# Designing a minibinder for a Pseudolabrys HTH crp-type protein

The target was an HTH crp-type domain-containing protein from Pseudolabrys sp. Root1462.

Target sequence: MFEIITKLWAEERAQADELIVSLGRRRGEGRIAQLILFLMKKLVDRGMVTGQTMMFPLRQSHIADATGLTAVHVSKVLGDFQRKDLIRIENRSLAILNAEGLQRIVAS

Starting binder: SSSLLAEASAGLQARFEALEELMVRWIRSGGPAEDEEEDRRMDQELRALMREQLRKARRRAAKKDDDQ

The two are predicted to dock like this:
């Protein structure tokens, strides 16, 4: 009885710790997705966008400063977004491939 | 509390707006810098603008708490 209860508490704590880490990571992903959508909307409103691609001169350190994350974390999230076909970054340009997918990440 | 969340959200918005302003300026001036000195200057300007926007957001949050 006591050993089973102690094991259940340890398992619950481990699951809670994993959830806290996952929520922290998701909030960081959401801030980056929010920034991308914000910038795209602003540039579209200004007539500065052709199709779904914007000139994107920002470096990972600039994104990190705006989102309150580290540059390493930003690099990881942007890589994840590209692997999921949400965005494409090439030659200082950013294309939004799946805006609804980015919006779902913001909402999560 | 909701006041702290509102302050954090306002700070994030201010940083996004600073980034938009500088990004629009870079694009309209002919695109991103191609040399390291101009790139370094643009980075310094962005960081200074973000520090100022964050300072303004903290002052507004502090004033709001005092007024309540």
């Amino acid at each position: 009885m006591f050993e089973i209860i102690t094991k259940l508490w340890a398992e619950e704590r481990a699951q809670a710790d994993e959830l806290i880490v996952s929520l922290g990571r998701r909030r960081g992903e959401g801030r980056i997705a929010q920034l991308i959508l914000f910038l795209m909307k602003k540039l579209v409103d200004r007539g500065m966008v052709t199709g779904q691609t914007m000139m994107f001169p920002l470096r990972q350190s600039h994104i990190a400063d705006a989102t309150g994350l580290t540059a390493v974390h930003v690099s990881k999230v942007l890589g994840d977004f590209q692997r999921k076909d949400l965005i494409r970054i090439e030659n200082r340009s950013l294309a939004i491939l799946n805006a609804e997918g980015l919006q779902r990440i913001v909402a999560s | 509390s909701s006041s702290l969340l509102a302050e954090a959200s306002a700070g994030l918005q201010a940083r996004f707006e600073a980034l938009e302003e500088l990004m629009v300026r870079w694009i309209r001036s002919g695109g991103p810098a191609e040399d390291e000195e101009e790139d370094r200057r643009m980075d310094q300007e962005l960081r200074a603008l973000m520090r100022e926007q964050l300072r303004k957001a903290r002052r507004r949050a502090a004033k709001k708490d005092d007024d309540q």

All structures and outcomes described here came from computer models, and none was checked in the laboratory.

## The binder's loop and first helix

Trial 1 put glutamine in place of the binder's Glu17 and glutamine in place of Pro32, and predicted binding was essentially unchanged. Position 17, in the first helix, only grazed the target's Phe38 with either side chain. In the loop, Pro32 had rested against the target's Pro57 and Arg92, whereas glutamine found no lasting partner and the binder shifted. The starting sequence remained the working design.

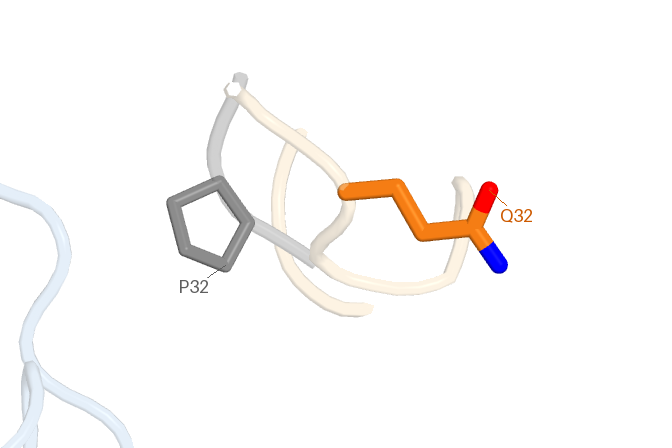
Glutamine in place of Pro32, with the old binder overlaid on the new pose, the old side chain gray, the new one orange and no target residue (blue in these close-ups) near enough to draw. The close-ups each come from a single predicted structure, whose polar contacts are dashed; the discussion ignores those that don't recur across predictions.

Trial 2, with tyrosine in place of Arg15 and leucine in place of Phe16, was disfavored by the calculation. Arg15 had hydrogen-bonded to the target's backbone at Asp65 and Ala66, while Phe16 lay against the target's Gln34, Leu35, Phe38 and Ala66. The variant could not be placed reliably, so its own contacts were unknown.

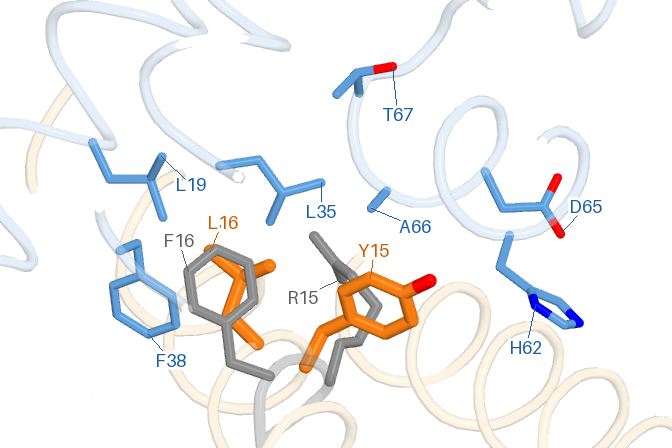
Tyrosine in place of Arg15 and leucine in place of Phe16, with the target's Leu35, Phe38, Asp65 and Ala66.

With asparagine in place of Leu19 and lysine in place of Pro32, trial 3 sharply reduced predicted binding. Leu19 had nestled among the target's Leu35, Leu58 and His62, a largely greasy site that probably suits a small polar amide poorly. No dependable pose emerged, however, and lysine may have shared the blame.

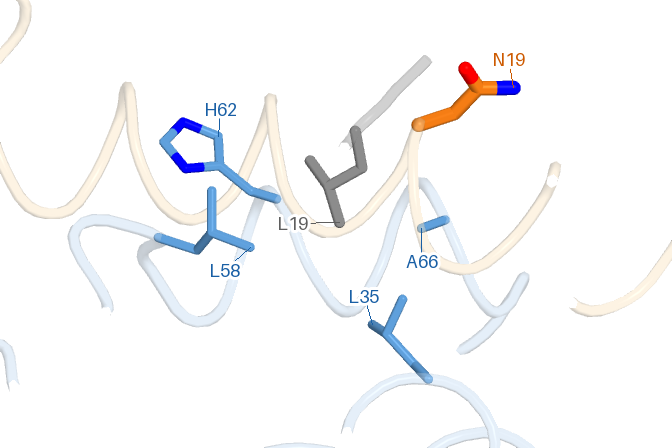
Asparagine in place of Leu19, overlaid on the earlier pose, with the target's Leu35, Leu58, His62 and Ala66.

Trial 4 combined leucine in place of Arg15 with glutamine in place of Val24 and was computed to be very unfavorable. Leucine's side chain cannot form arginine's hydrogen bonds, and glutamine brought a polar group to where valine had touched the target's Arg46 and Met48. Either could have mattered, and the pose was again uncertain.

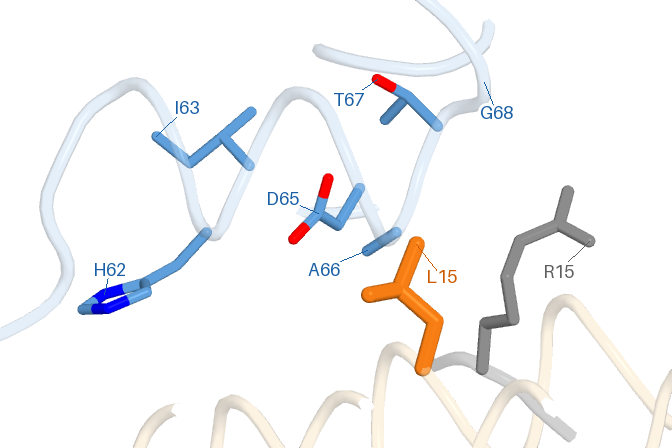
Leucine in place of Arg15, overlaid on the earlier pose, with the target's Asp65, Ala66 and Thr67.

## Along both helices

In trial 5, leucine in place of Phe16 and glutamate in place of Asp43 made the modelled interface deteriorate. Leucine retained the target's Gln34, Leu35 and Phe38 but lost Ala66. In the binder's second helix, Asp43 had hydrogen-bonded to the target's His62. The longer glutamate leaned on that histidine, bonded to the target's Ser61 instead and came near its Asp65, where like charges may have repelled.

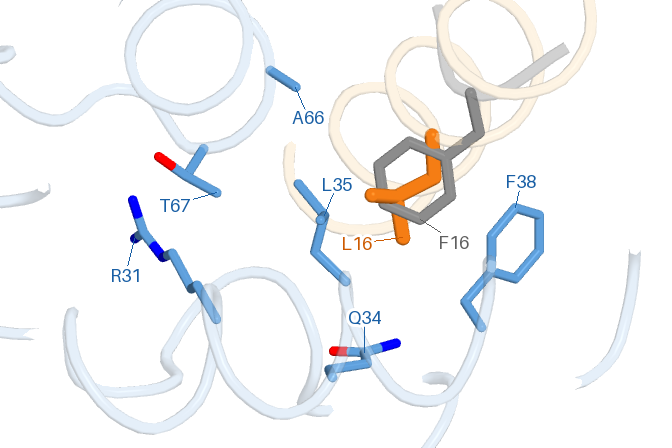
Leucine in place of Phe16, with the target's Gln34, Leu35, Phe38 and Ala66.

Trial 6 introduced glutamate in place of Arg28 and tryptophan in place of Pro32, and predicted binding improved. Arg28 had held a positive charge near the target's Arg46; glutamate removed that pairing and settled against the target's Met48. Tryptophan made no consistent contact in this model, though the binder's Met42 gained one with the target's Pro57. Relief of repulsion was a plausible explanation, but neither mutation was tested alone. Both entered the working design.

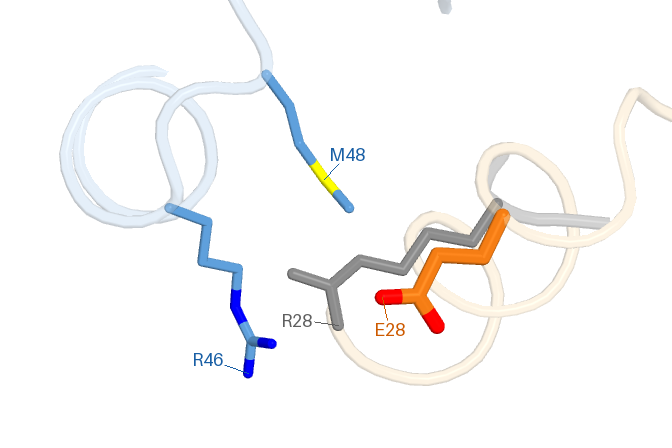
Glutamate in place of Arg28, with the target's Arg46 and Met48.

Aspartate in place of Glu21, the sole mutation of trial 7, was predicted to be harmful. Both acids merely brushed the target's Arg46, so their direct contacts did not explain the result. Elsewhere, the binder's Glu28 and Met42 lost their new contacts while other packing formed. Aspartate's weaker preference for helices may have contributed.

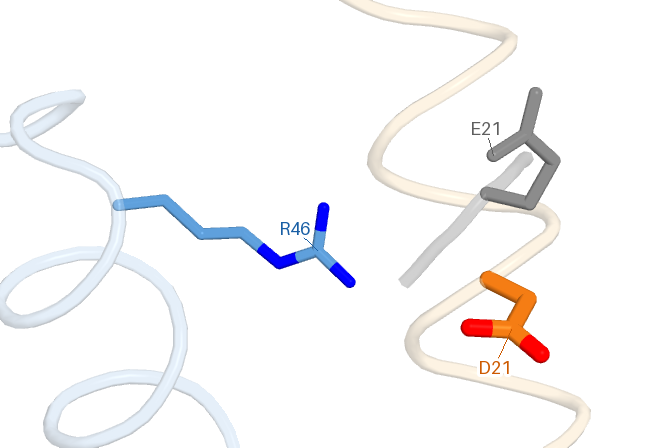
Aspartate in place of Glu21, with the target's Arg46.

The calculation disfavored trial 8, which put arginine in place of the binder's Leu46. Leucine had lain against the target's His62; arginine kept that contact and added a salt bridge to the target's Asp65. Exposed salt bridges often gain little because both charges must give up water, and this one may not have offset the accompanying loss of packing by the binder's Glu28 and Met42.

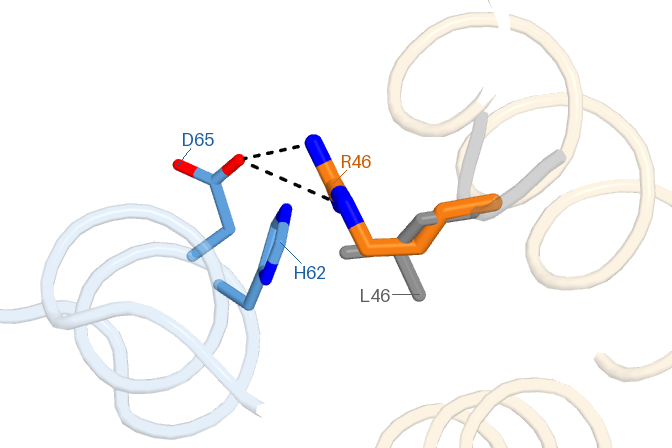
Arginine in place of the binder's Leu46, with the target's His62 and Asp65.

Trial 9 tested valine in place of Phe16, and the modelled interface deteriorated badly. Valine still touched the target's Leu35 and Phe38 but no longer reached Gln34. As a lone mutation, it showed that position 16 mattered, probably because a broad aromatic ring covered this patch better than a short, branched side chain.

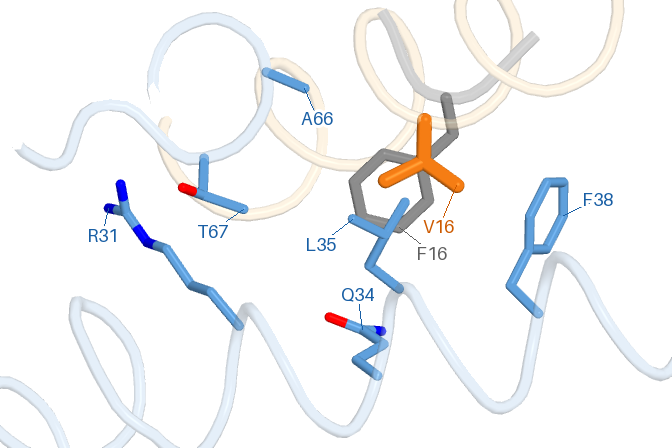
Valine in place of Phe16, with the target's Gln34, Leu35 and Phe38.

## Around the target's Pro57 and His62

Tyrosine in place of Leu19 and phenylalanine in place of Trp26 reduced predicted binding in trial 10. Tyrosine gained a hydrogen bond to the backbone of the target's His62 but lost leucine's contact with the target's Leu35. Phenylalanine scarcely reached the target's Pro57, where tryptophan had covered both Pro57 and Met55. The binder moved and its Asp43 lost the hydrogen bond to His62, suggesting a poorer overall fit.

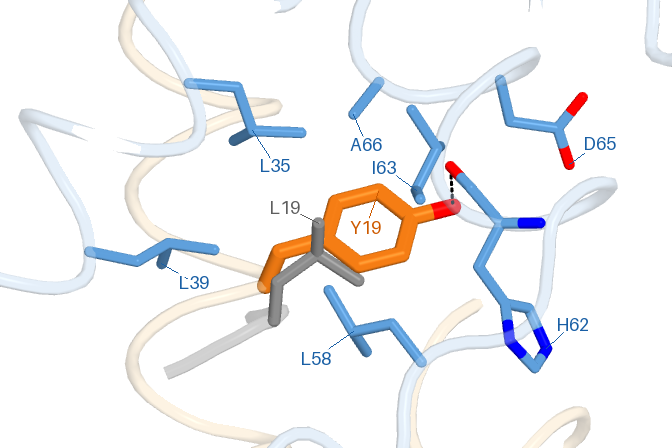
Tyrosine in place of Leu19, with the target's Leu35, Leu58, His62 and Ala66.

Trial 11 paired glutamate in place of Asp39 with phenylalanine in place of Leu46, a combination favored by the calculation. Glutamate lay against the target's Arg59 without the salt bridge aspartate had made. Phenylalanine extended leucine's contact with the target's His62 to Asp65, and the binder's Leu22 now met the target's Leu58 and His62. Arginine had also reached Asp65, so any benefit at position 46 presumably came from the shape or neutrality of the ring, although glutamate's share was unknown. The working design took both mutations.

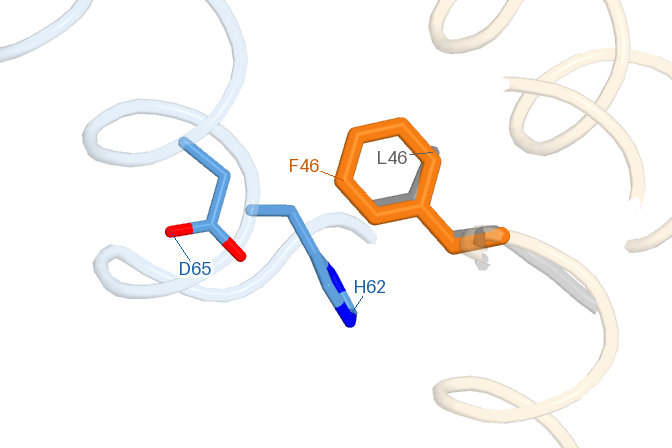
Phenylalanine in place of Leu46, with the target's His62 and Asp65.

Phenylalanine in place of Met42, in trial 12, was predicted to be very harmful. Methionine had fitted against the target's Pro57, Leu58 and His62, whereas the ring held no stable contact, and the binder's Leu22 lost its packing too. This site apparently needed a flexible chain that a rigid ring could not mimic.

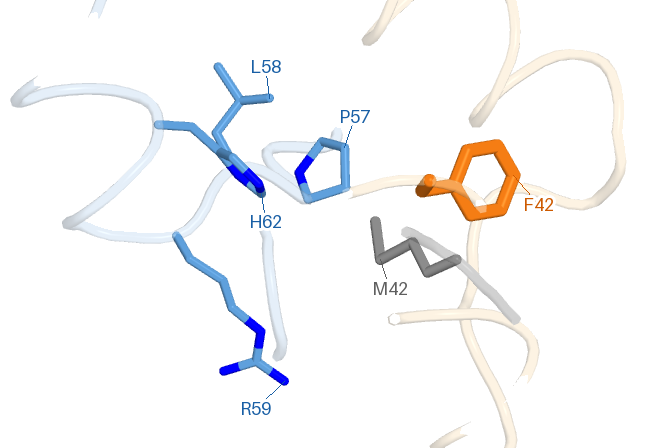
Phenylalanine in place of Met42, with the target's Pro57, Leu58 and His62.

## The flanks and center of the interface

For trial 13, tyrosine in place of Leu12 and leucine in place of Phe16 were computed to be unfavorable. Leu12 had only skimmed the target, while tyrosine hydrogen-bonded to the backbone of the target's Arg31 and touched its Gln34, Ala66 and Thr67. Yet Leu16 again fell short of Ala66, and the binder's Leu19 and Leu22 both lost the target's His62. Gains at the edge may have been outweighed by looser central packing.

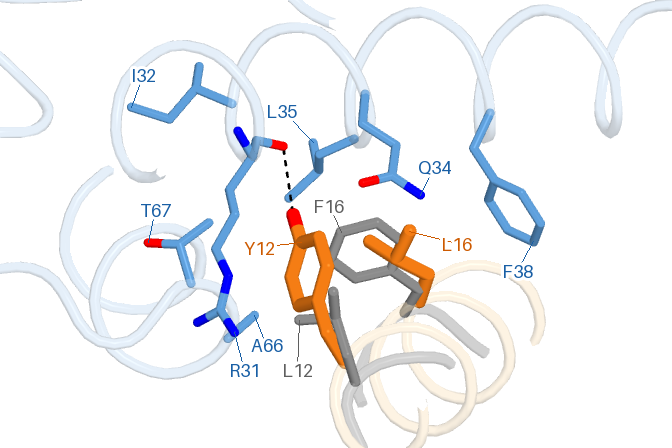
Tyrosine in place of Leu12 and leucine in place of Phe16, with the target's Arg31, Gln34, Phe38 and Ala66.

Predicted binding fell in trial 14, with tryptophan in place of Glu34 and threonine in place of Phe46. In the loop, Glu34's salt bridge to the target's Arg92 gave way to tryptophan packing against that arginine and the target's Pro57. The smaller threonine kept the target's His62 but lost Asp65. Either sacrifice could have accounted for the decline.

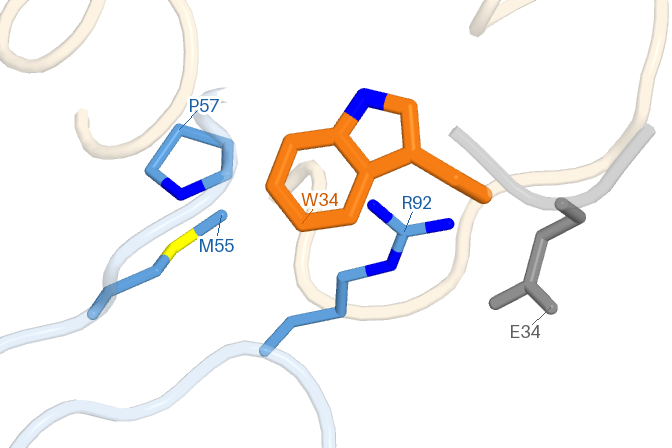
Tryptophan in place of Glu34, with the old binder overlaid on the new pose, beside the target's Met55, Pro57 and Arg92.

Trial 15 brought histidine in place of Phe16 and arginine in place of Leu22, and the calculation strongly disfavored it. Both mutations added polarity to nonpolar contacts, one by the target's Leu35 and Phe38 and the other by its Leu58 and His62. That may have been costly, but the model offered no trustworthy pose to examine.

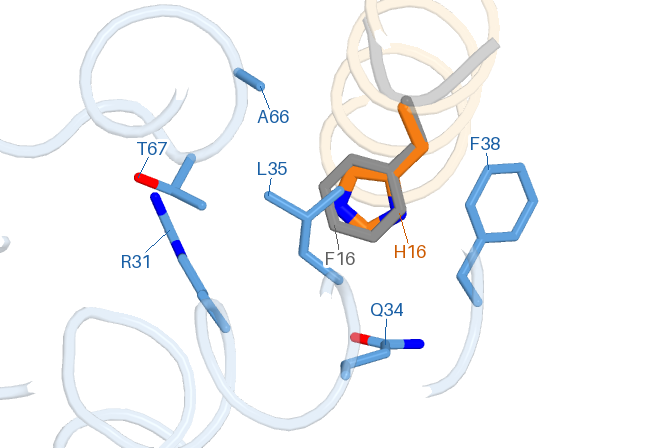
Histidine in place of Phe16, with the target's Gln34, Leu35, Phe38 and Ala66.

With tyrosine in place of Arg15 and tryptophan in place of Leu19, trial 16 greatly reduced predicted binding. The mutations removed the arginine that bonded to the backbone of the target's Ala66 and put a bulky ring where leucine had fitted among the target's Leu35, Leu58 and His62. Crowding was possible, though the binder's placement was too uncertain to tell.

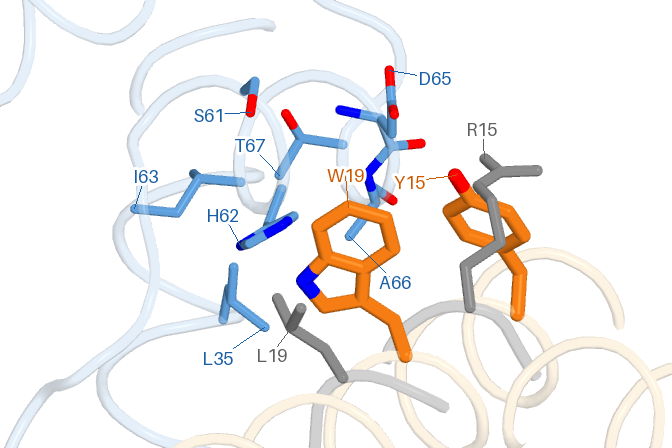
Tyrosine in place of Arg15 and tryptophan in place of Leu19, overlaid on the earlier pose, with the target's Leu35, His62 and Ala66.

## Farther along the second helix

Histidine in place of Gln53 was predicted to be helpful in trial 17. Neither side chain touched the target consistently, and the only other change was that the binder's Leu22 lost the target's Leu58, so the contacts left the gain unexplained. The mutation joined the working design.

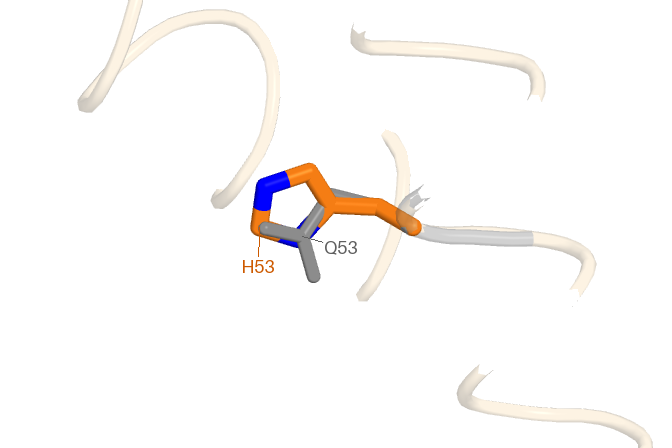
Histidine in place of Gln53, with no target residue near enough to draw.

## What the predictions favor

The design from trial 17 was the best overall, with a confidently modelled interface and much better predicted binding than the start. It carried Glu28, Trp32, Glu39, Phe46 and His53, and in this model Trp32 did rest against the target's Met55, Pro57 and Arg92.

Final binder: SSSLLAEASAGLQARFEALEELMVRWIESGGWAEDEEEERRMDQEFRALMREHLRKARRRAAKKDDDQ

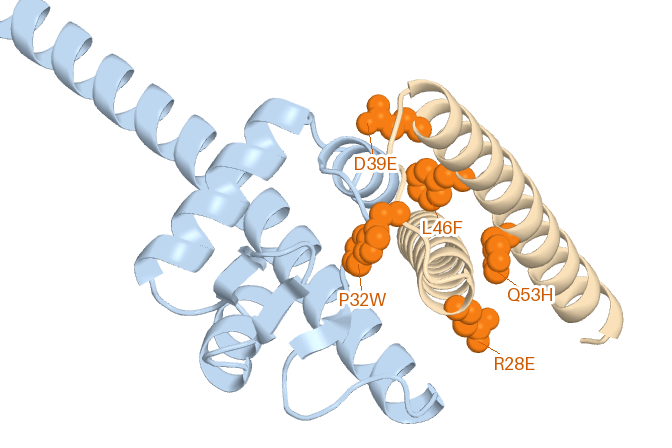
The final complex, with the target pale blue, the binder pale orange and the side chains that differ from the start as orange spheres.

The predictions favored a closely fitted nonpolar center. The clearest evidence was for the binder's Phe16, against the target's Leu35 and Phe38, and its flexible Met42, against the target's Pro57, Leu58 and His62. Paired mutations also supported leucine at binder positions 19 and 22 and aromatic rings at 26 and 46, specifically tryptophan and phenylalanine. The binder's Met23 and Ile27 packed around the target's Pro57 but were never varied.

Around that center, the favored design kept the binder's Arg15 bonded to the target's backbone, and used acids to meet the target's arginines: Glu20 with Arg46, Glu34 with Arg92 and Asp43 with Arg59. The calculations argued against shrinking Phe16, putting a rigid ring at 42, shortening Glu21 or placing arginine at binder position 46. More tentatively, they discouraged polar or bulky replacements for Leu19 and a positive charge at position 28. A new hydrogen bond or salt bridge did not improve predicted binding when existing packing was lost along with it.